The starting design was a 67-residue minibinder set against the β-strands and adjoining loops of a DUF1934 domain-containing protein from Eubacteriales. All structures and outcomes here were computed rather than measured, and real binding may differ.

Target sequence: MEQQVLLTIVSSQRFMSEEAEETKLVTEGIMQLTDERIEISYAETELTGLVGTRTSFCIEKDRVSLKRSGSVESVMTFMPGHEDHSLYDMGFGALMITIRTERIACDIGHNGGTLQVAYGIVIEDETAGFIEYRIDVKVK

Starting binder sequence: QEILEFRLKKKLPKKVIKFIFIFLANYYFSEEPFLKIKKESNFNKEEEKLVLAFYKAFESELKKKKQ

Folding the sequences together gives this model.
């Protein structure tokens, strides 16, 4: 079942011990529900600099995947209790970055709802900060 | 393969760490967001070199994951 939705996306970012900063995006999107997954997608705009990219959140029993396709291709997967490690070759050495999923909470149904994803970013074994994503879905 | 990939031996400047954190947290994958963040951060030459190196490394990793 495919529904048109209004998405309110709030990102809260805290770098180290500094004050948290929030950003907010309100956009139209599409939600698809099946027995096994919820898929929410929207087109990026010039405001984000990602024109030609479609962003989707795929919510499953034990994970949330953030996928971008089009001008940008990427997948980021959040799983409670998991750490994602990446090495970036900077030419003069490799930089290790770890994404640590702290919490996922979802109460989205066919009438809408909210998704929360909280994760930390660790750079070279030091915690750089924390991000909380909240997506509010309103069915049109 | 065991390619000689060395971890960084030096601590990154806090300003560069903040750039990387913000870059990853917001809008990661196009040159336009990168240029905007760089302008707003007022980096010295060493910091710019590190930021550019990270951006190129990140872009390269995105291409690998696409395969």
């Amino acid at each position: 079942m495919e529904q048109q939705v209004l998405l309110t996306i709030v990102s809260s970012q805290r770098f180290m011990s500094e004050e948290a900063e929030e950003t907010k995006l309100v956009t139209e999107g599409i939600m698809q529900l099946t027995d096994e997954r919820i898929e929410i997608s929207y087109a990026e705009t010039e405001l984000t600099g990602l024109v030609g990219t479609r962003t989707s959140f795929c919510i499953e029993k034990d994970r949330v995947s953030l996928k971008r396709s089009g001008s940008v291709e990427s997948v980021m997967t959040f799983m409670p209790g998991h750490e994602d490690h990446s090495l970036y070759d900077m030419g003069f050495g490799a930089l290790m970055i770890t994404i640590r999923t702290e919490r996922i909470a979802c109460d989205i149904g066919h009438n809408g709802g909210t998704l929360q994803v909280a994760y930390g970013i660790v750079i070279e074994d030091e915690t750089a900060g924390f991000i909380e994503y909240r997506i509010d879905v309103k069915v049109k | 393969q065991e390619i000689l990939e060395f971890r960084l031996k030096k601590k990154l400047p806090k300003k560069v760490i903040k750039f990387i954190f913000i870059f990853l947290a917001n809008y990661y994958f196009s040159e336009e967001p990168f240029l905007k963040i760089k302008k707003e951060s007022n980096f010295n030459k060493e910091e710019e070199k590190l930021v550019l190196a990270f951006y190129k490394a990140f872009e390269s990793e995105l291409k690998k994951k696409k395969q």

Binder helix 1 laid I17, I20, F21, L24 and A25 across a largely hydrophobic surface that included target F15, I97, I121, I123 and I131. Helix 3 covered target Y88, M90 and F92, while the binder's N-terminal loop formed backbone hydrogen bonds with target A94. Each mutant carried binder edits made on the incumbent, the best design up to that point.

## Mutant 1: E5L/L8Y

The E5L/L8Y form was predicted to perform better than the starting design and became the incumbent. In the N-terminal loop, L5 grazed target A94, where glutamate had made no steady contact. Y8 kept only target F92 among leucine's partners, and binder K49 joined it there. These thinner loop contacts did not readily explain the gain.

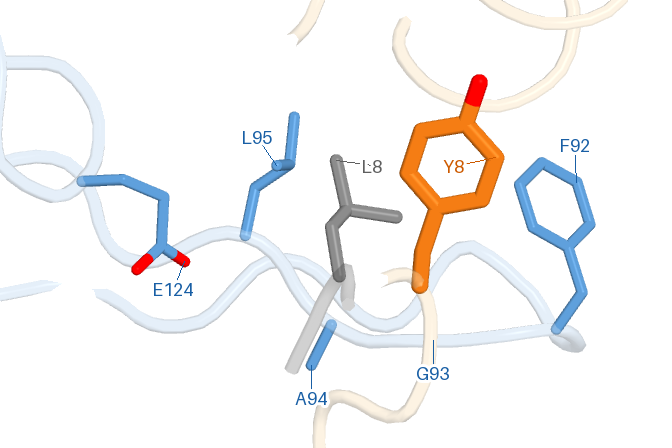
L8Y beside target F92, G93, A94 and L95, with the old side chain gray, the new one orange and target residues blue. These views use one predicted model apiece and draw its polar contacts as dashes; the text goes by what most predictions agree on, which may be fewer bonds.

## Mutant 2: A25S/A53G

Modelled binding after A25S/A53G moved neither up nor down, so the incumbent stayed. In helix 1, S25 kept target I131 but lost target Q13 and a backbone hydrogen bond to target Y133. In helix 3, G53 only brushed target M90 and F92, suggesting that alanine's packing there was dispensable.

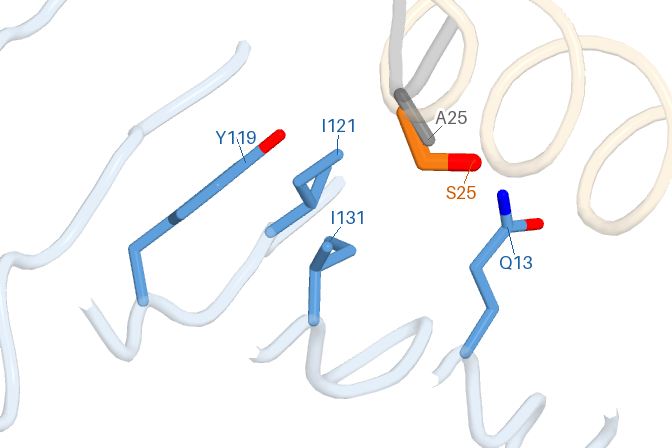
A25S with target Q13, Y119, I121 and I131.

## Mutant 3: Y28E/A57I

The predicted effect of Y28E/A57I was unfavorable, and the pair was dropped. Loop residue Y28 had rested on target L50, a hydrophobic contact that glutamate did not sustain. The bulkier I57 in helix 3 added target M90, while binder E61 left target Y88. Either edit could have been responsible.

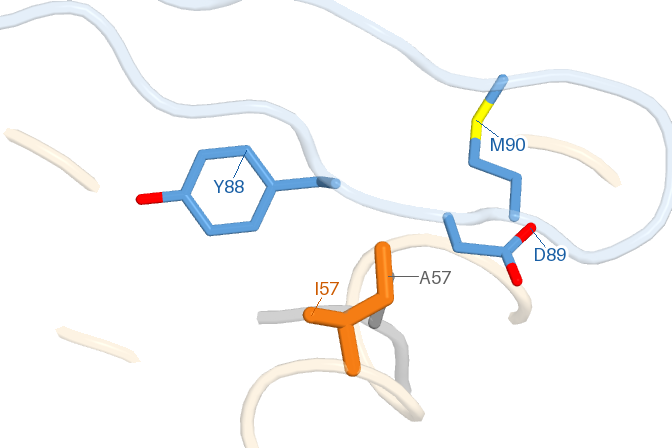
A57I with target Y88, D89 and M90.

## Mutant 4: I17L/L62F

Carrying I17L/L62F, the design was expected to bind no differently from the incumbent, which was retained. In helix 1, L17 kept target F15 and exchanged target M16 and A128 for I123, plausibly an even hydrophobic trade. F62 in helix 3 settled against target S74.

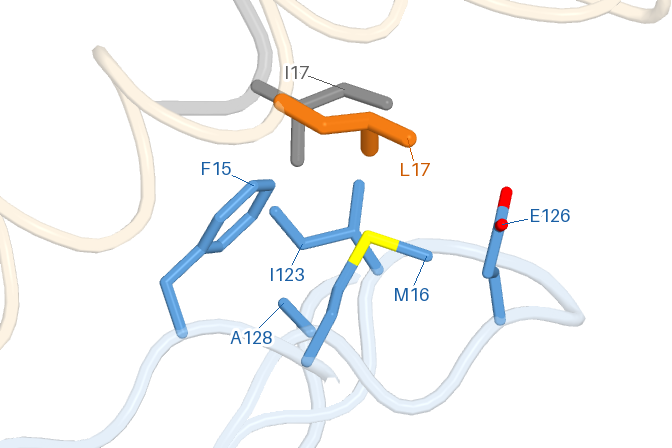
I17L with target F15, M16, I123 and A128.

## Mutant 5: F6P/A25S

For F6P/A25S, the computed verdict was neutral, and neither edit was kept. Loop residue P6 formed a backbone hydrogen bond with target A94, which phenylalanine had only skimmed. S25 held target Q13 and I131 but again lost the bond to target Y133.

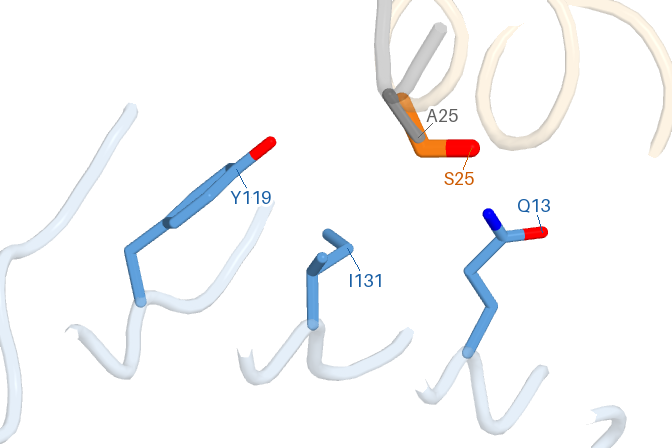
A25S with target Q13, Y119 and I131.

## Mutant 6: L5I/F6M

The L5I/F6M form was predicted to perform on a par with the incumbent and was set aside. I5 reached target L87, and M6 bonded to the backbone of target A94. Proline had done likewise, consistent with a main-chain contact that needed no particular side chain.

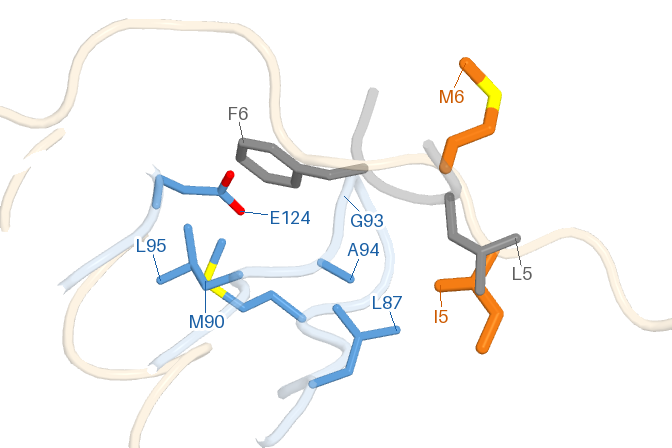
L5I/F6M with target L87, G93 and A94.

## Mutant 7: K14R/K65Q

Modelled binding held level after K14R/K65Q, leaving the incumbent in place. In helix 1, R14 preserved the positive charge and the salt bridge to target E18, though it lost target M16. In helix 3, Q65 swapped a glancing contact with target S86 for others with target S74 and V75.

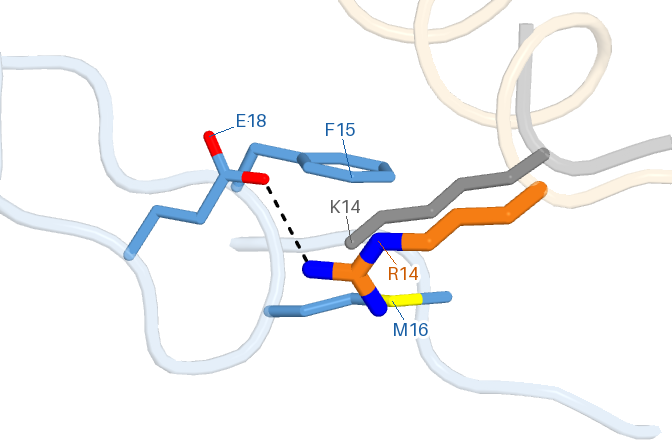
K14R with target F15, M16 and E18.

## Mutant 8: Y27G/L62E

The predicted effect of Y27G/L62E was favorable, and both edits were carried forward. Loop residue Y27 had lain against target L66, R68 and M76, whereas glycine made only faint contacts. E62, like leucine, hardly reached target E73. The contacts did not account for the improvement, although glycine may have relaxed the loop. Binder N26 lost its backbone hydrogen bond to target R68, as it had in mutants 2 to 7 regardless of outcome.

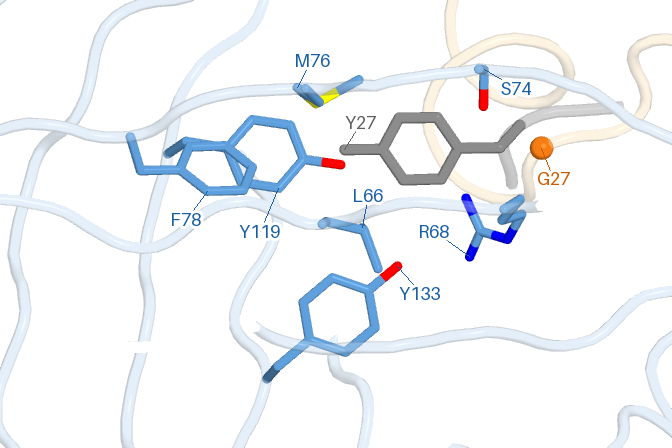
Y27G with target L66, R68, S74 and M76.

## Mutant 9: I17D/F58Y

Carrying I17D/F58Y, the design was expected to bind more weakly than the incumbent and was discarded. D17 lost target M16 and A128 and placed a charge against target F15 and I123. Y58 in helix 3 stayed on target Y88, so stripping water from the aspartate seemed the likelier cost.

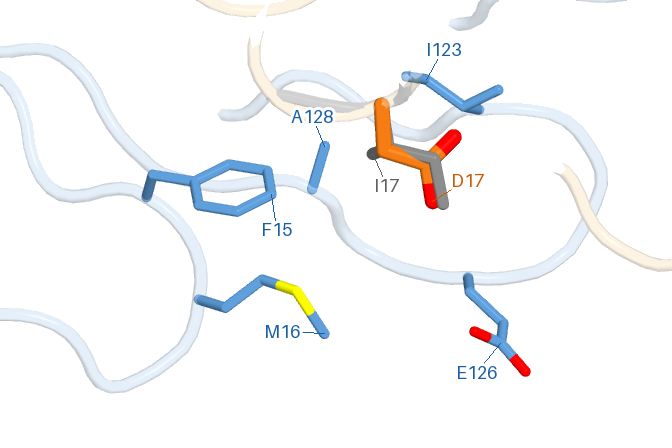
I17D with target F15, M16, I123 and E126.

## Mutant 10: A53F/E61Y

For A53F/E61Y, the computed verdict was unfavorable, and the incumbent stood. In helix 3, F53 met target M90 and F92 as alanine had, while Y61 kept target Y88 and added a hydrogen bond to target S86. Binder Y8 lost target M90 and binder K49 lost target F92, so the large ring at 53 may have crowded its neighbors.

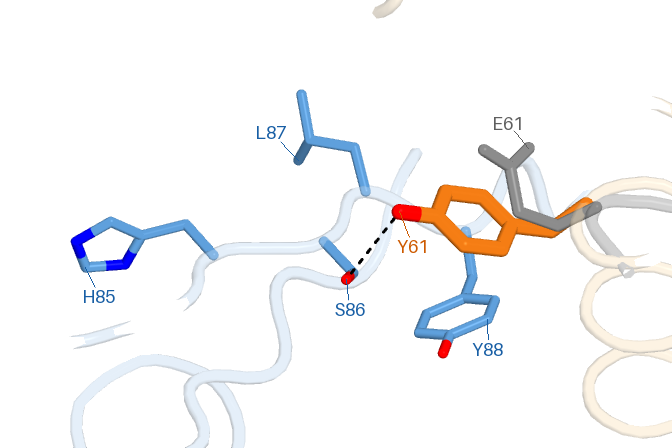
E61Y with target H85, S86, L87 and Y88.

## Mutant 11: F6M/R7A

The F6M/R7A form was predicted to match the incumbent and was not adopted. Neither new residue held a steady contact. The loop lost arginine's packing on target M96, its salt bridge to target E124 and the backbone bonds to target A94, while binder F54 gained target L95. Those loop contacts appeared dispensable.

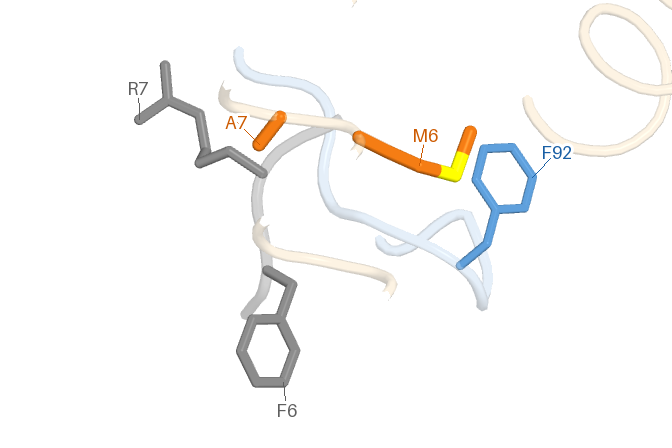
F6M/R7A near target F92, with the old binder laid onto the new pose.

## Mutant 12: F21L/P33A

Modelled binding moved downward after F21L/P33A, and the pair was rejected. In helix 1, the smaller L21 picked up target I123 but lost target Q13, R14, F130 and I131. Position 33 in helix 2 had no steady target contact either way. The missing ring was therefore the likelier cause, though an effect of P33A on the fold remained possible.

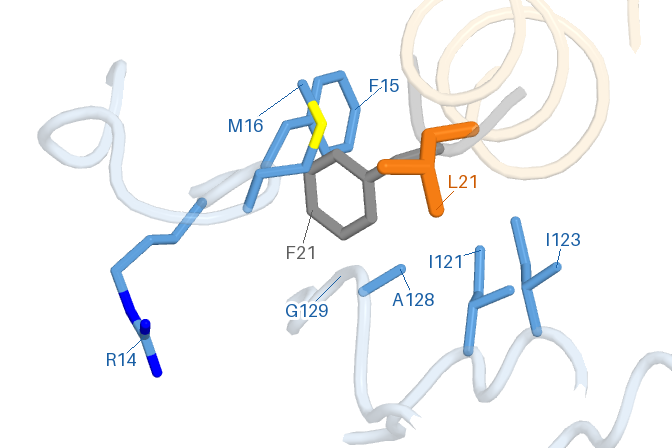
F21L with target F15, I121, I123, A128 and G129.

## Mutant 13: L5F/F29W

The predicted effect of L5F/F29W was null, and the incumbent remained. F5 gave up leucine's contacts with target D89 and A94. Loop residue W29 kept target S74 and traded target V72 for M76, so a larger ring seemed to fit there.

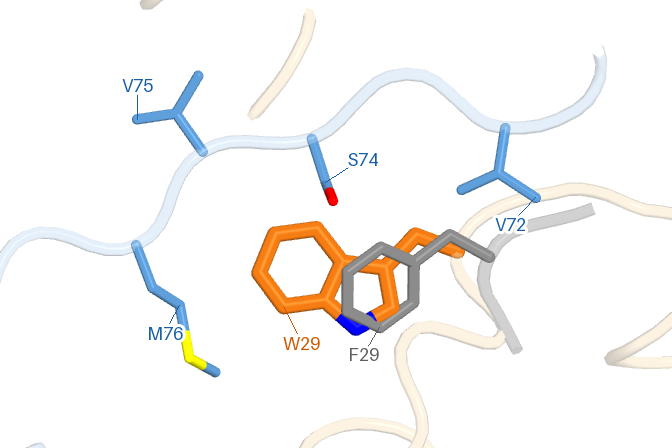
F29W with target V72, S74 and M76.

## Mutant 14: I17V/A53H

Carrying I17V/A53H, the design was expected to bind much like the incumbent and was not retained. V17 lost target A128 but preserved hydrophobic contact with target F15 and M16. H53 stayed on target M90 and F92, suggesting room for more than alanine.

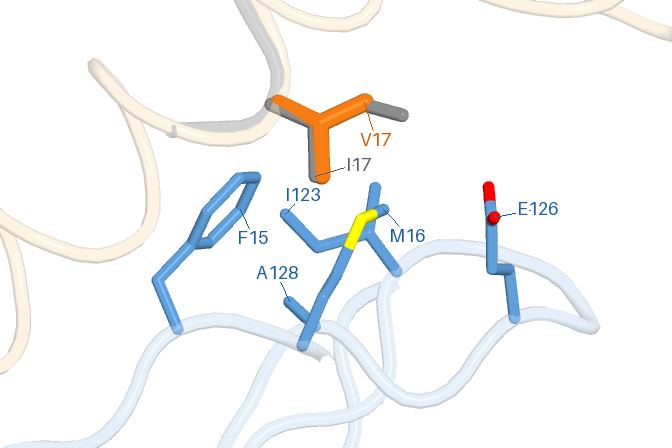
I17V with target F15, M16 and A128.

## Mutant 15: I20R/E62K

For I20R/E62K, the computed verdict was strongly unfavorable, and both edits were dropped. R20 in helix 1 set a charged side chain against hydrophobic target I123, probably a poor substitute for isoleucine. K62 remained at the fringe of target E73, although its charge reversal may have contributed. Binder R7 also lost target M96 and E124.

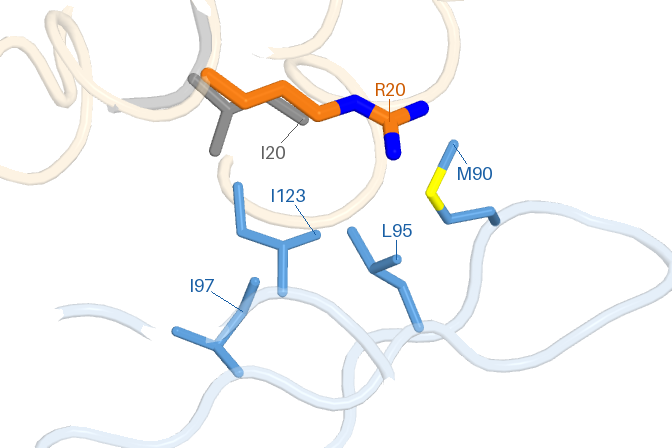
I20R with target M90, L95, I97 and I123.

## Mutant 16: A25N/E62H

The A25N/E62H form was predicted to perform worse than the incumbent and was discarded. N25 lost target Q13 and Y133 but hydrogen-bonded to target Y119, and H62 bonded to target Y88. The new bonds may not have repaid the cost of placing a larger, polar group beside target I131.

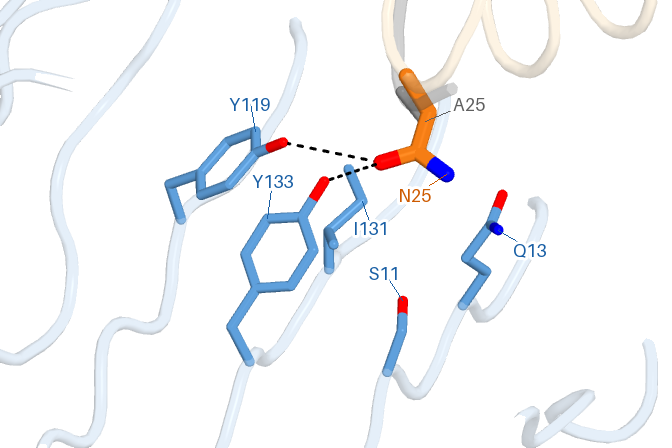
A25N with target Q13, Y119, I131 and Y133.

## Mutant 17: I17F/L50I

Modelled binding moved upward after I17F/L50I, which became the incumbent. F17 kept target F15, M16 and A128 and extended to target I123 and E126. In helix 3, I50 added target M90 alongside F92. Binder E62 and K65 gained hydrogen bonds to target Y88 and S86, respectively. Broader hydrophobic coverage plausibly helped, but neither edit was tested alone.

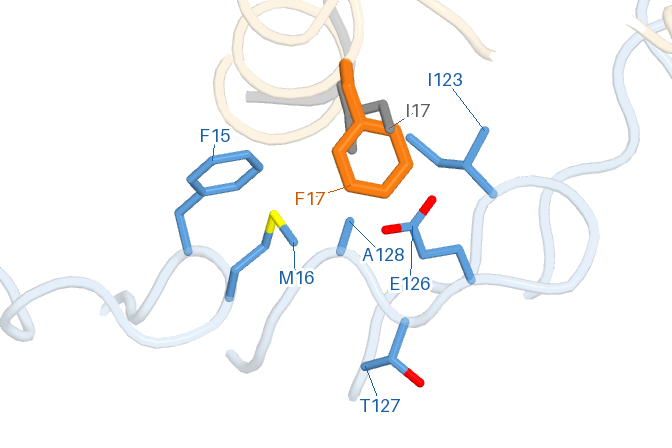
I17F with target F15, M16, I123, E126 and A128.

## Mutant 18: F17Y/K66Y

The predicted effect of F17Y/K66Y was unfavorable, so the incumbent stayed. Y17 kept phenylalanine's partners and added a hydrogen bond to the backbone of target E126. Y66, late in helix 3, moved onto target V75, while binder K65 lost target S86 and binder Y8 lost target L95. These losses, or partial burial of the Y17 hydroxyl, could have outweighed the gains.

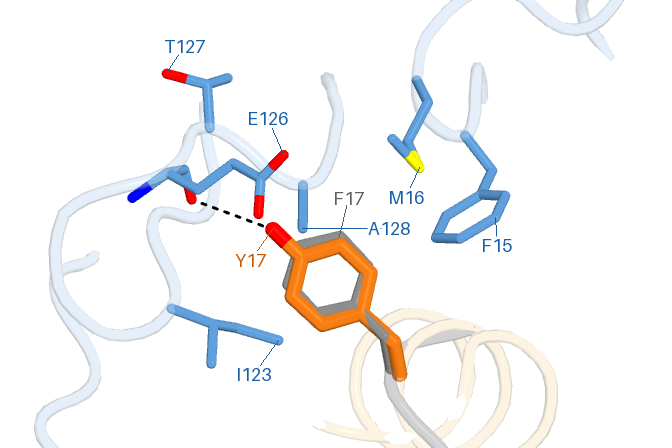
F17Y with target F15, M16, I123, E126 and A128.

## Mutant 19: R7L/F54I

Carrying R7L/F54I, the design was expected to bind far more weakly than the incumbent and was rejected. L7 left target M96 and E124 for target F92 and G93. In helix 3, I54 met target M90 instead of spanning target Y88 and I97. Because losing arginine had been tolerated in mutant 11, F54I was the stronger suspect, though leucine may have rearranged the loop.

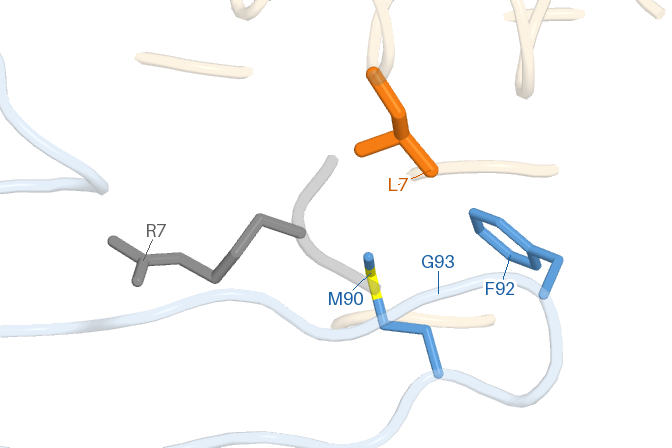
R7L near target M90, F92 and G93, with the old binder laid onto the new pose.

## The resulting design

The best design was mutant 17, which carried E5L/L8Y/I17F/Y27G/L50I/L62E. It was predicted to bind far better than the starting design, and its interface was modelled with confidence.

Final binder sequence: QEILLFRYKKKLPKKVFKFIFIFLANGYFSEEPFLKIKKESNFNKEEEKIVLAFYKAFESEEKKKKQ

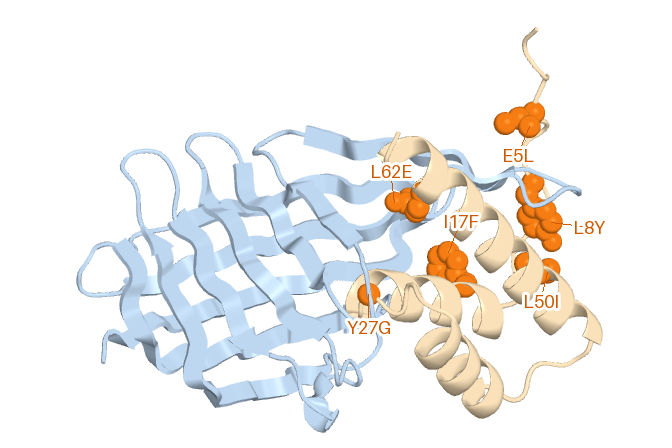
The final complex, with the target pale blue, the binder pale orange and side chains that differ from the start as orange spheres.

## What the target favored

The predictions favored a hydrophobic face built from binder helices 1 and 3, although paired edits left each position's role an inference. Helix 1 did best with phenylalanine at 17 and 21 around target F15, isoleucine at 20 against target I123, and a small residue at 25. Helix 3 did best with phenylalanine at 54 across target Y88 and I97, isoleucine at 50 on target M90 and F92, and glutamate at 62. The favored binder loops held tyrosine at 8 and 28 and glycine at 27, while positions 5, 6 and 29 tolerated substitution.

The predictions argued against charge at binder positions 17 and 20, and against replacing the rings at 21 and 54 with smaller aliphatic groups. Mutants with new hydrogen bonds from binder Y17, N25, Y61 or H62 all fared worse, so preserving close hydrophobic packing appeared to matter more than adding polar contacts.